A nanobody against Buchnera aphidicola MinC

A glutamate on one strand of the septum site-determining protein MinC, from Buchnera aphidicola, lies in the middle of the site, its charge set beside a lysine and several hydrophobic side chains. The binder is a nanobody, numbered sequentially along its chain. Every structure and outcome here is a computed prediction, untested by experiment.

Target sequence: MKDFEKKISQNYFLKTLILDYPIRSGQQIYSNNSDLVINNHVNYGAELISDGNVHIYGKVRGKVLAGVKGDKNSQIFCSNFNPELIAISGKYMLTDQIPKKFLGKSVNVTLRDDTLCIKLLK

Starting nanobody: QVQLVESGGGLVQPGGSLRLSCVDSRSISSLRFANWYRQAPGKERELVAALIRGFPPAYADSVKGRFTISRDNAKNTVYLQMRDLKPEDTAVYYCNLSRLKGVGDSPWGQGTQVTVSS

Co-folded model of the target and the binder:
């Protein structure tokens, strides 16, 4: 890795990664040092991973991981919430751990005192 | 062309054990996720266990304490050790692996059938 490594090294936050197409089963999206916005649906088996916040304006049925380098202030926003797994900074819930009142709803997920908190968006 | 093969399924009585294997032709040392899903007839595919790089293994409540996910990098294999099997564990089990440089699709394999019959 000798020819381009020192030209590409950057230590600052990047512009939000915005994707407008459906995320297919088995696709993986990693937003390095930036927030991630998906303006479409996310199928089961898809994996959305961000060093920052994650916004999904569509039905999410895959994994959503925010703040994966340890940022406990990162949040998840979703307009139709049906995930396989959600995580912020290494704290996670799988589908059967999510109260049913939040499924299919518009929600915000935060991390408070090492506990994932889900609330309805209005 | 990625070649991912699940194996180790079969017919077992309640309370029994099985160990599923997921073998990939590519190295698994760079995995971000190693996932086991299952799909029972007439139901949607559900995540039951995951190895997540840098975090403890994740388990659905329905399998916690009975299933253990693990990996062997030298054999390019991810395992799901299933103990105390129950009829509701009957499903086709699928492995899905994602890597740190996972741009593009990780295709699904054929799966391996687990049937728990009393």
């Amino acid at each position: 890795m000798k020819d381009f490594e020192k030209k590409i090294s950057q230590n600052y936050f990047l512009k939000t990664l915005i994707l407008d197409y459906p995320i297919r089963s088995g696709q993986q999206i990693y937003s390095n040092n930036s927030d991630l916005v998906i303006n479409n649906h996310v199928n089961y088996g898809a994996e959305l991973i961000s060093d920052g916040n994650v916004h999904i304006y569509g039905k999410v049925r895959g994994k959503v991981l925010a703040g994966v380098k340890g940022d406990k202030n990162s949040q998840i926003f979703c307009s139709n919430f049906n995930p396989e797994l959600i995580a912020i900074s290494g704290k996670y819930m799988l589908t059967d751990q999510i109260p049913k009142k939040f499924l299919g709803k518009s929600v915000n997920v935060t991390l408070r005192d090492d506990t994932l908190c889900i609330k309805l968006l209005k | 062309q990625v070649q991912l093969v699940e194996s180790g399924g079969g017919l077992v009585q309640p309370g029994g054990s099985l160990r599923l294997s997921c073998v990939d032709s590519r190295s698994i040392s760079s995995l971000r996720f190693a996932n086991w899903y299952r799909q029972a007839p007439g139901k949607e595919r559900e995540l039951v266990a995951a190895l997540i790089r840098g975090f403890p293994p994740a388990y659905a409540d329905s399998v916690k304490g009975r299933f253990t996910i693990s990996r062997d990098n030298a054999k390019n294999t991810v395992y799901l050790q299933m103990r105390d099997l129950k009829p509701e564990d009957t499903a086709v089990y699928y492995c899905n692996l994602s890597r740190l440089k996972g741009v593009g699709d990780s295709p699904w394999g054929q799966g391996t059938q687990v049937t728990v019959s009393s």

That glutamate is MinC's Glu47. The nanobody's Asn35 and Ser98 hydrogen bond to it, and its Phe33 covers the target's Glu47, Ile49, Lys63 and Leu65. CDR3 runs near MinC's Gly26 and Gln28, while CDR2 reaches MinC's Gly90, Tyr92 and Gln97. The starting nanobody serves as the current lead, and each design is made from and compared with the lead of the moment.

The first design, G102L with G104S in CDR3, is predicted to diminish binding. Both glycines only grazed MinC, whereas Leu102 and Ser104 form backbone hydrogen bonds with its Tyr30 and Gln28. The framework's Trp108 leaves MinC's Tyr44, but the contacts do not clearly explain the decline.

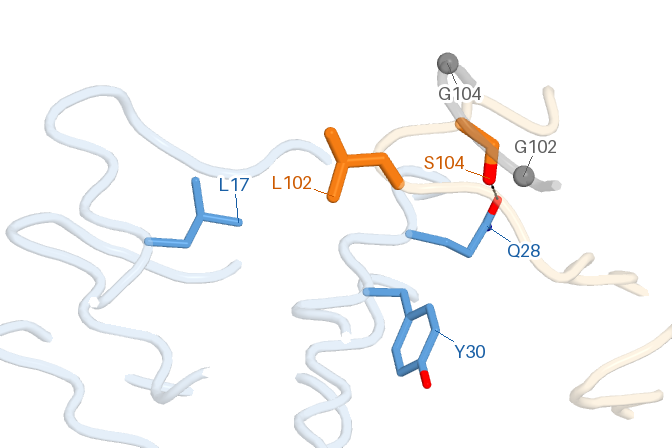
G102L and G104S near Leu17, Gln28 and Tyr30, with old side chains gray, new ones orange and target residues blue. Here and below, any dashes link polar atoms that lie close in one sampled model; the text counts only contacts that most of the models share.

Swapping in R32L, R99L and S106G is predicted to diminish binding sharply. Arg32 in CDR1 lay against MinC's Ile49 and Arg99 brushed its Gln28; neither leucine finds a steady partner. Gly106 keeps the backbone bond to MinC's Gly26, though glycine's flexibility may loosen CDR3.

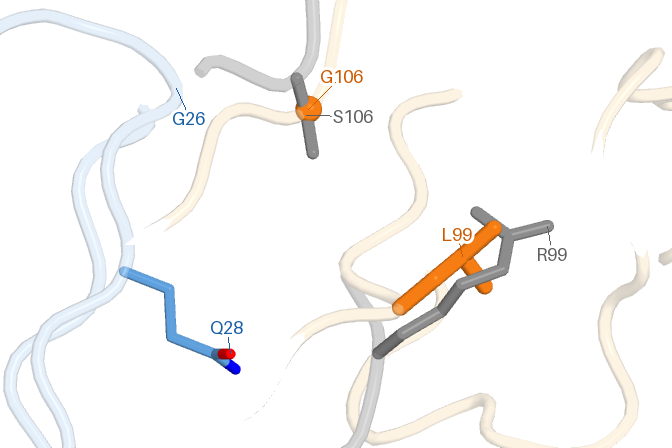
S106G and R99L with the target's Gly26 and Gln28.

With F55L and S98G, predicted binding diminishes. Leu55 in CDR2 rests on MinC's Gly90 as phenylalanine did. Gly98 has no hydroxyl, so serine's hydrogen bond to the target's Glu47 disappears, a plausible cost beside a charged group.

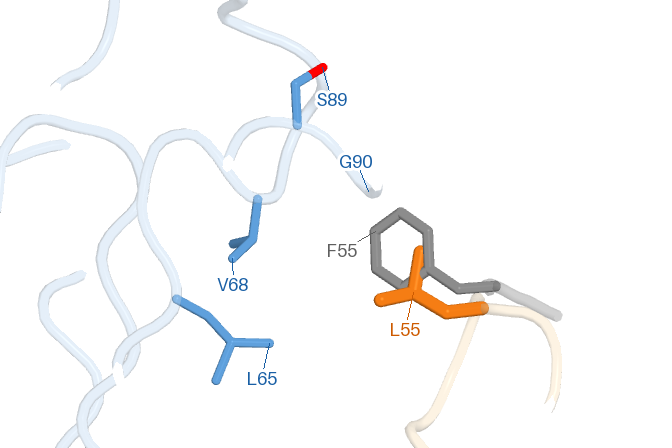
F55L beside the target's Leu65, Val68, Ser89 and Gly90.

P57S, L97F and D105T together are also predicted to diminish binding. Ser57 preserves proline's backbone bond to MinC's Tyr92, and Phe97 gains one to its Gln28. Thr105 gives up aspartate's salt bridge with the target's Arg24 and offers little contact in return, which may contribute.

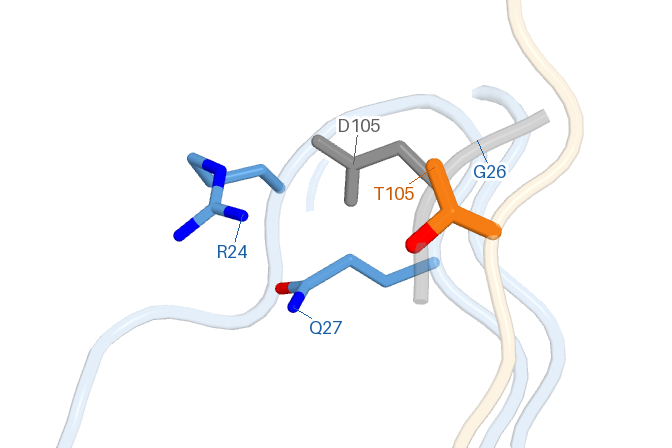
D105T near the target's Arg24, Gly26 and Gln27.

For N35H, R99T and G102N, the prediction is greatly diminished binding. No reliable pose emerges. Arg99 and Gly102 had only skimmed MinC's Gln28, but Asn35 bonded to its Glu47 and Lys63, and a bulkier ring may not fit between them.

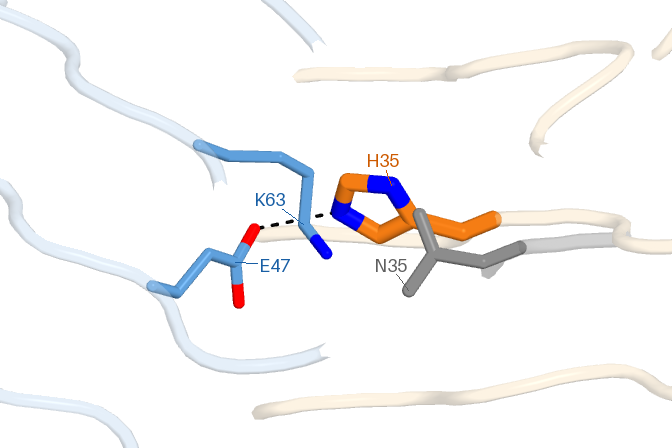
N35H with the target's Glu47 and Lys63.

The design with S29E, R32G and R99E is predicted to leave binding about the same. Position 29 stays clear of MinC, Glu99 brushes its Gln28 as arginine did, and Gly32 drops the contact with its Ile49. The nanobody's Leu100 and Gly102 engage MinC's Tyr30, perhaps compensating. The starting nanobody remains the current lead.

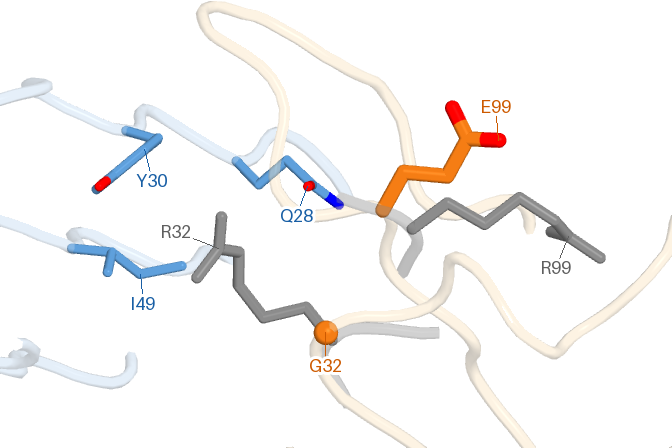
R32G and R99E near the target's Gln28, Tyr30 and Ile49.

Combining F33Y, N35E and S98R is predicted to diminish binding severely, and the complex cannot be placed with confidence. All three original residues touched MinC's Glu47. Glu35 would bring a like charge toward it, and the larger Tyr33 and Arg98 could crowd it.

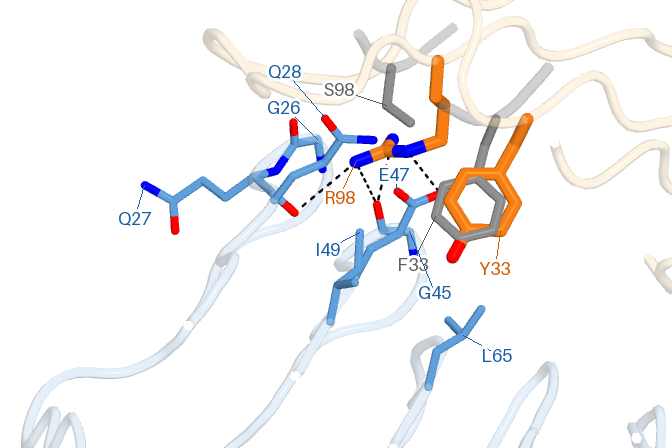
F33Y and S98R around the target's Gln28, Glu47, Ile49 and Leu65.

The swaps I52L, V103I and G104R are predicted to boost binding. Val103 had no steady contact, but the larger Ile103 reaches MinC's hydrophobic Leu19 and Ile29. Where glycine hardly touched, Arg104 pairs backbone to backbone with the target's Gln28, suggesting that CDR3 lies along the strand's edge. Leu52 turns a faint contact into a backbone bond with MinC's Tyr92. The credit cannot be divided, and all three enter the current lead.

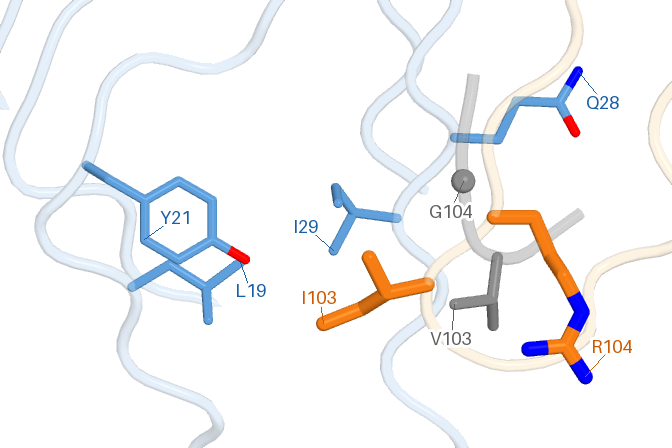
G104R and V103I against the target's Leu19, Tyr21, Gln28 and Ile29.

Predicted binding diminishes steeply with L52S, Y59H and I103L. His59 retains tyrosine's backbone bond to MinC's Gln97, but Ser52 loses the one to Tyr92. Leu103 no longer packs against the target's Leu19 and only grazes Ile29, so side chain shape may matter here as well as hydrophobicity.

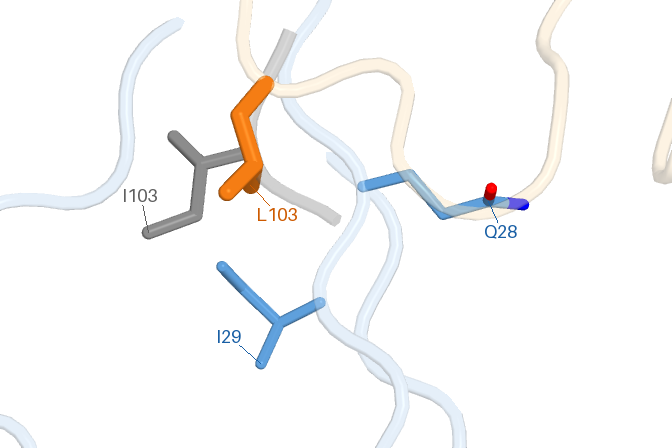
I103L near the target's Gln28 and Ile29, with the old binder laid onto the new pose.

L100S paired with G102I is predicted to diminish binding greatly, leaving no dependable pose. In the current lead, Leu100 sits on MinC's Tyr30 and Ile49, and Gly102 bonds to the Tyr30 backbone. Serine would uncover that hydrophobic patch, while a branched Ile102 might strain the loop.

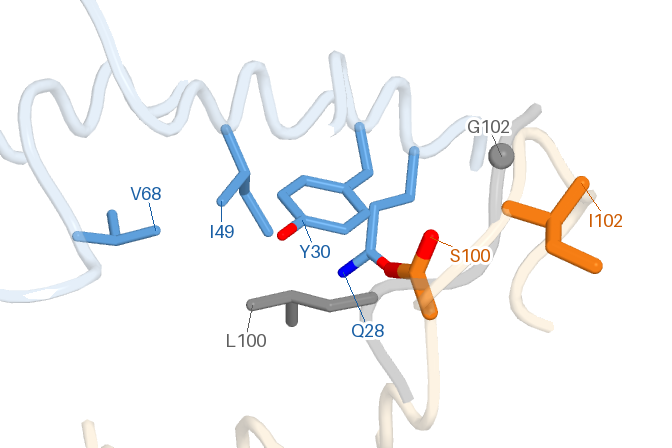
L100S and G102I near the target's Gln28, Tyr30, Ile49 and Val68.

R32E and D105Y bring a predicted boost in binding. Arg32 was by now only brushing MinC's Tyr30 and Lys69, and Glu32 makes no steady contact. Tyr105 trades the salt bridge with the target's Arg24 for packing on Gly26 and Gln27, where a flat ring may suit the exposed backbone. Both swaps join the current lead.

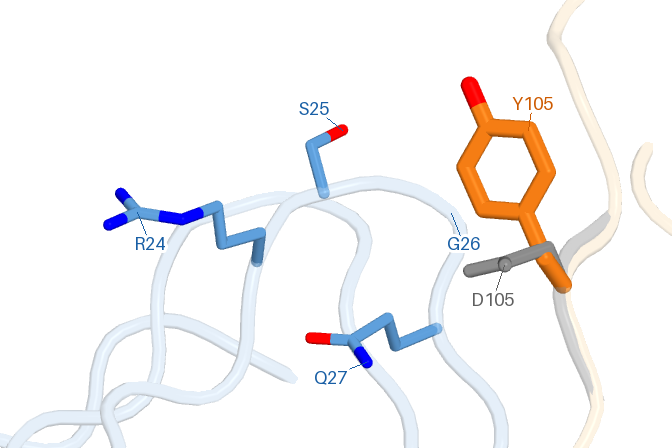
D105Y beside the target's Arg24, Ser25, Gly26 and Gln27.

A design carrying P57W, L100Y and Y105L is predicted to diminish binding drastically. Its pose is too uncertain to read. It adds bulk where Pro57 had no steady contact, enlarges the residue on MinC's Tyr30 and Ile49, and removes the ring from Gly26 and Gln27; any of these could be responsible.

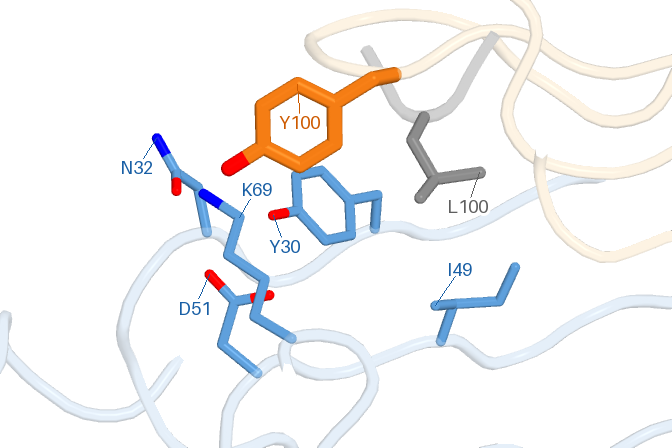
L100Y near the target's Tyr30, Ile49 and Lys69, with the variant laid onto the earlier design's pose.

P57I, L100Y and S106A are likewise predicted to diminish binding by a wide margin. Ile57 skims MinC's Tyr92 and Ala106 keeps the backbone bond to Gly26. Tyr100 holds leucine's partners and also reaches the target's Val68, but the nanobody's Leu52 leaves Val68 and its Phe33 leaves Glu47. The larger ring may be displacing its neighbours.

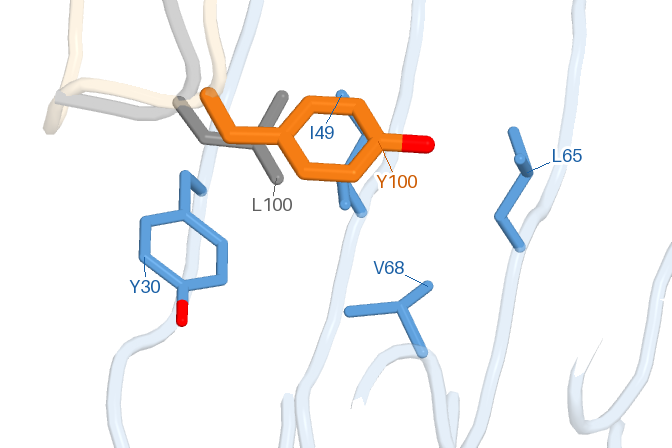
L100Y among the target's Tyr30, Ile49, Leu65 and Val68.

With F55Y and N96T, predicted binding is essentially unchanged. Tyr55 keeps phenylalanine's packing on MinC's Ser89 and Gly90 and adds hydrogen bonds to the backbone of Val68 and Gly70. Thr96, like asparagine, only brushes the target's Glu47 and Lys63. The new bonds bring no evident gain, and the current lead stays.

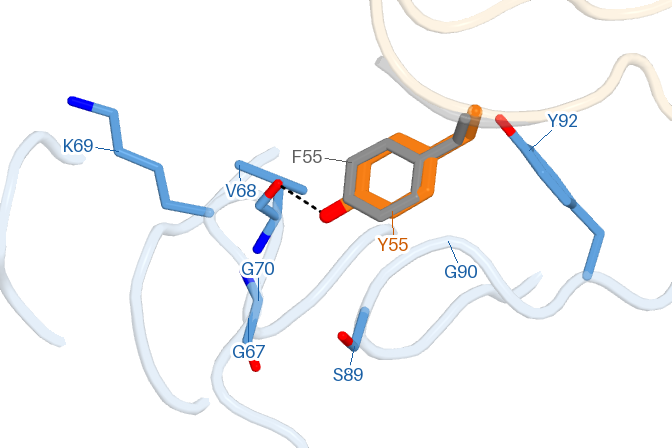
F55Y near the target's Val68, Gly70, Ser89 and Gly90.

The same F55Y and N96T, joined by R99E, are predicted to boost binding. Tyr55 makes the same bonds and now also packs on MinC's Val68, Thr96 stays marginal, and Leu52 loses its bond to the target's Tyr92. Only R99E separates this design from the previous one, yet neither Arg99 nor Glu99 touches MinC steadily. An effect on charge or loop shape is possible, though the swap came with no gain in earlier company. All three pass into the current lead.

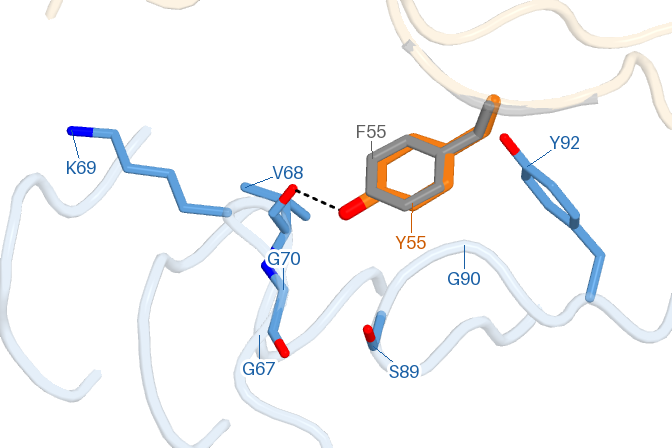
F55Y with the target's Val68, Lys69, Gly70, Ser89 and Gly90.

L52P, S98F and L100I are predicted to diminish binding heavily, and no trustworthy pose results. Proline replaces a leucine resting on MinC's Val68, Phe98 cannot supply serine's bond to Glu47, and Ile100 changes the shape presented to Tyr30 and Ile49. Their separate costs are unknown.

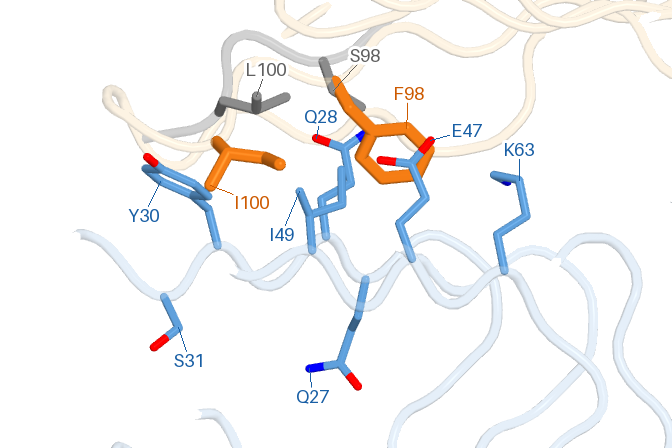
S98F and L100I near the target's Tyr30, Glu47 and Ile49, with the variant laid onto the earlier design's pose.

Under N35Q, Y59K and S98P, predicted binding again diminishes greatly, without a settled pose. Tyr59 bonded to MinC's Gln97 through backbone, but Asn35 and Ser98 both bonded to its Glu47. Glutamine may be too long for that role, and proline has no donor to offer.

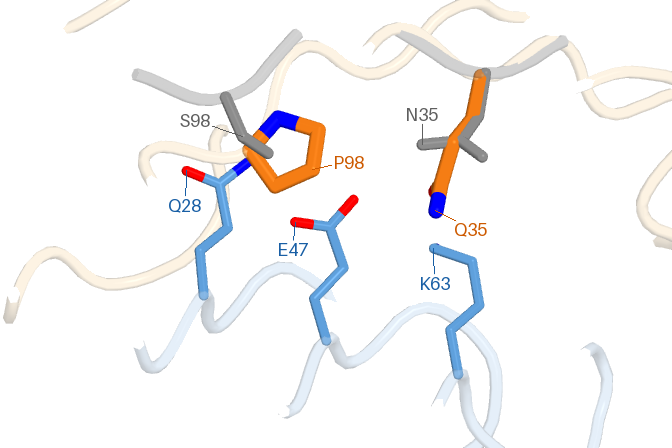
N35Q and S98P near the target's Gln28, Glu47 and Lys63, with the variant laid onto the earlier design's pose.

Y59K, S98R and L100M are predicted to diminish binding strongly. Lys59 and Met100 keep their predecessors' contacts, and Arg98 replaces serine's hydrogen bond with a salt bridge to MinC's Glu47, also reaching Gly26 and Gln28. However, the nanobody's Leu97 loses its backbone bond to Gln28. Arginine's bulk may disturb the loop despite its complementary charge.

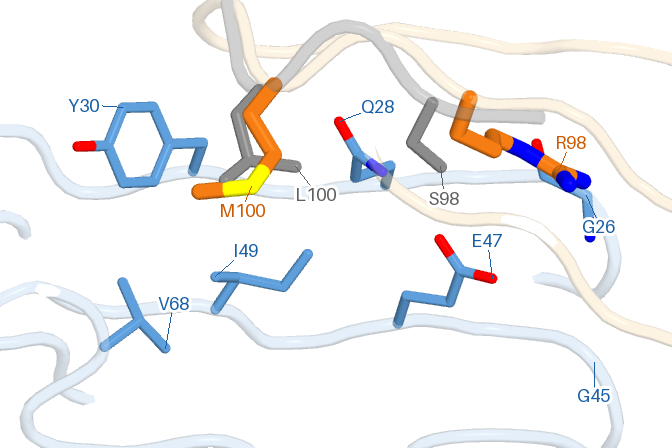
S98R and L100M among the target's Gly26, Gln28, Tyr30, Glu47 and Ile49.

The best design overall is the current lead, carrying R32E, I52L, F55Y, N96T, R99E, V103I, G104R and D105Y. It is predicted to bind far better than the start, with a confidently modelled interface.

Final nanobody: QVQLVESGGGLVQPGGSLRLSCVDSRSISSLEFANWYRQAPGKERELVAALLRGYPPAYADSVKGRFTISRDNAKNTVYLQMRDLKPEDTAVYYCTLSELKGIRYSPWGQGTQVTVSS

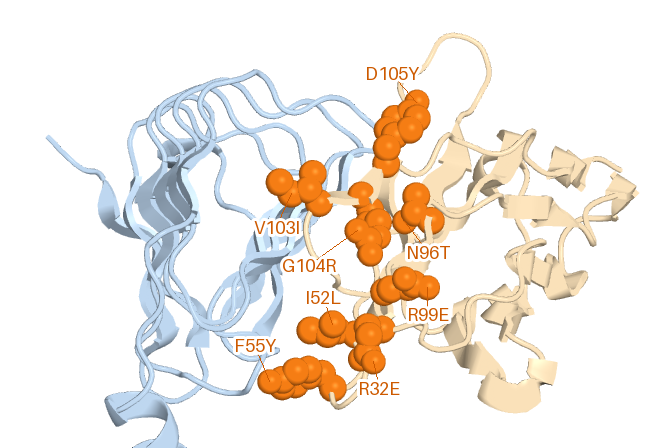
The whole final complex, with MinC pale blue, the nanobody pale orange and side chains that differ from the start as orange spheres.

The predictions favor a binder that meets MinC's Glu47 with small, neutral polar side chains, Asn35 and Ser98, beside the hydrophobic cover of Phe33. They favor a CDR3 that pairs its backbone with the target's Gly26, Gln28 and Tyr30, placing Leu100 on Tyr30 and Ile49, Ile103 on Leu19 and Ile29, and an aromatic Tyr105 on Gly26 and Gln27. In CDR2, Leu52 and Tyr55 supply packing around MinC's Val68. The framework's Tyr37, Leu47, Asp61 and Trp108 complete the interface, though they were never varied.

The predictions argue against changing the size or chemistry of nanobody positions 35 and 98, even to gain a salt bridge, and against replacing Leu100, even with a similar hydrophobe. Every design that did so fared worse, although always with other swaps present. Acidic residues are accepted at the nanobody's 32 and 99, which lack steady contacts, and extra hydrogen bonds alone do not assure stronger predicted binding.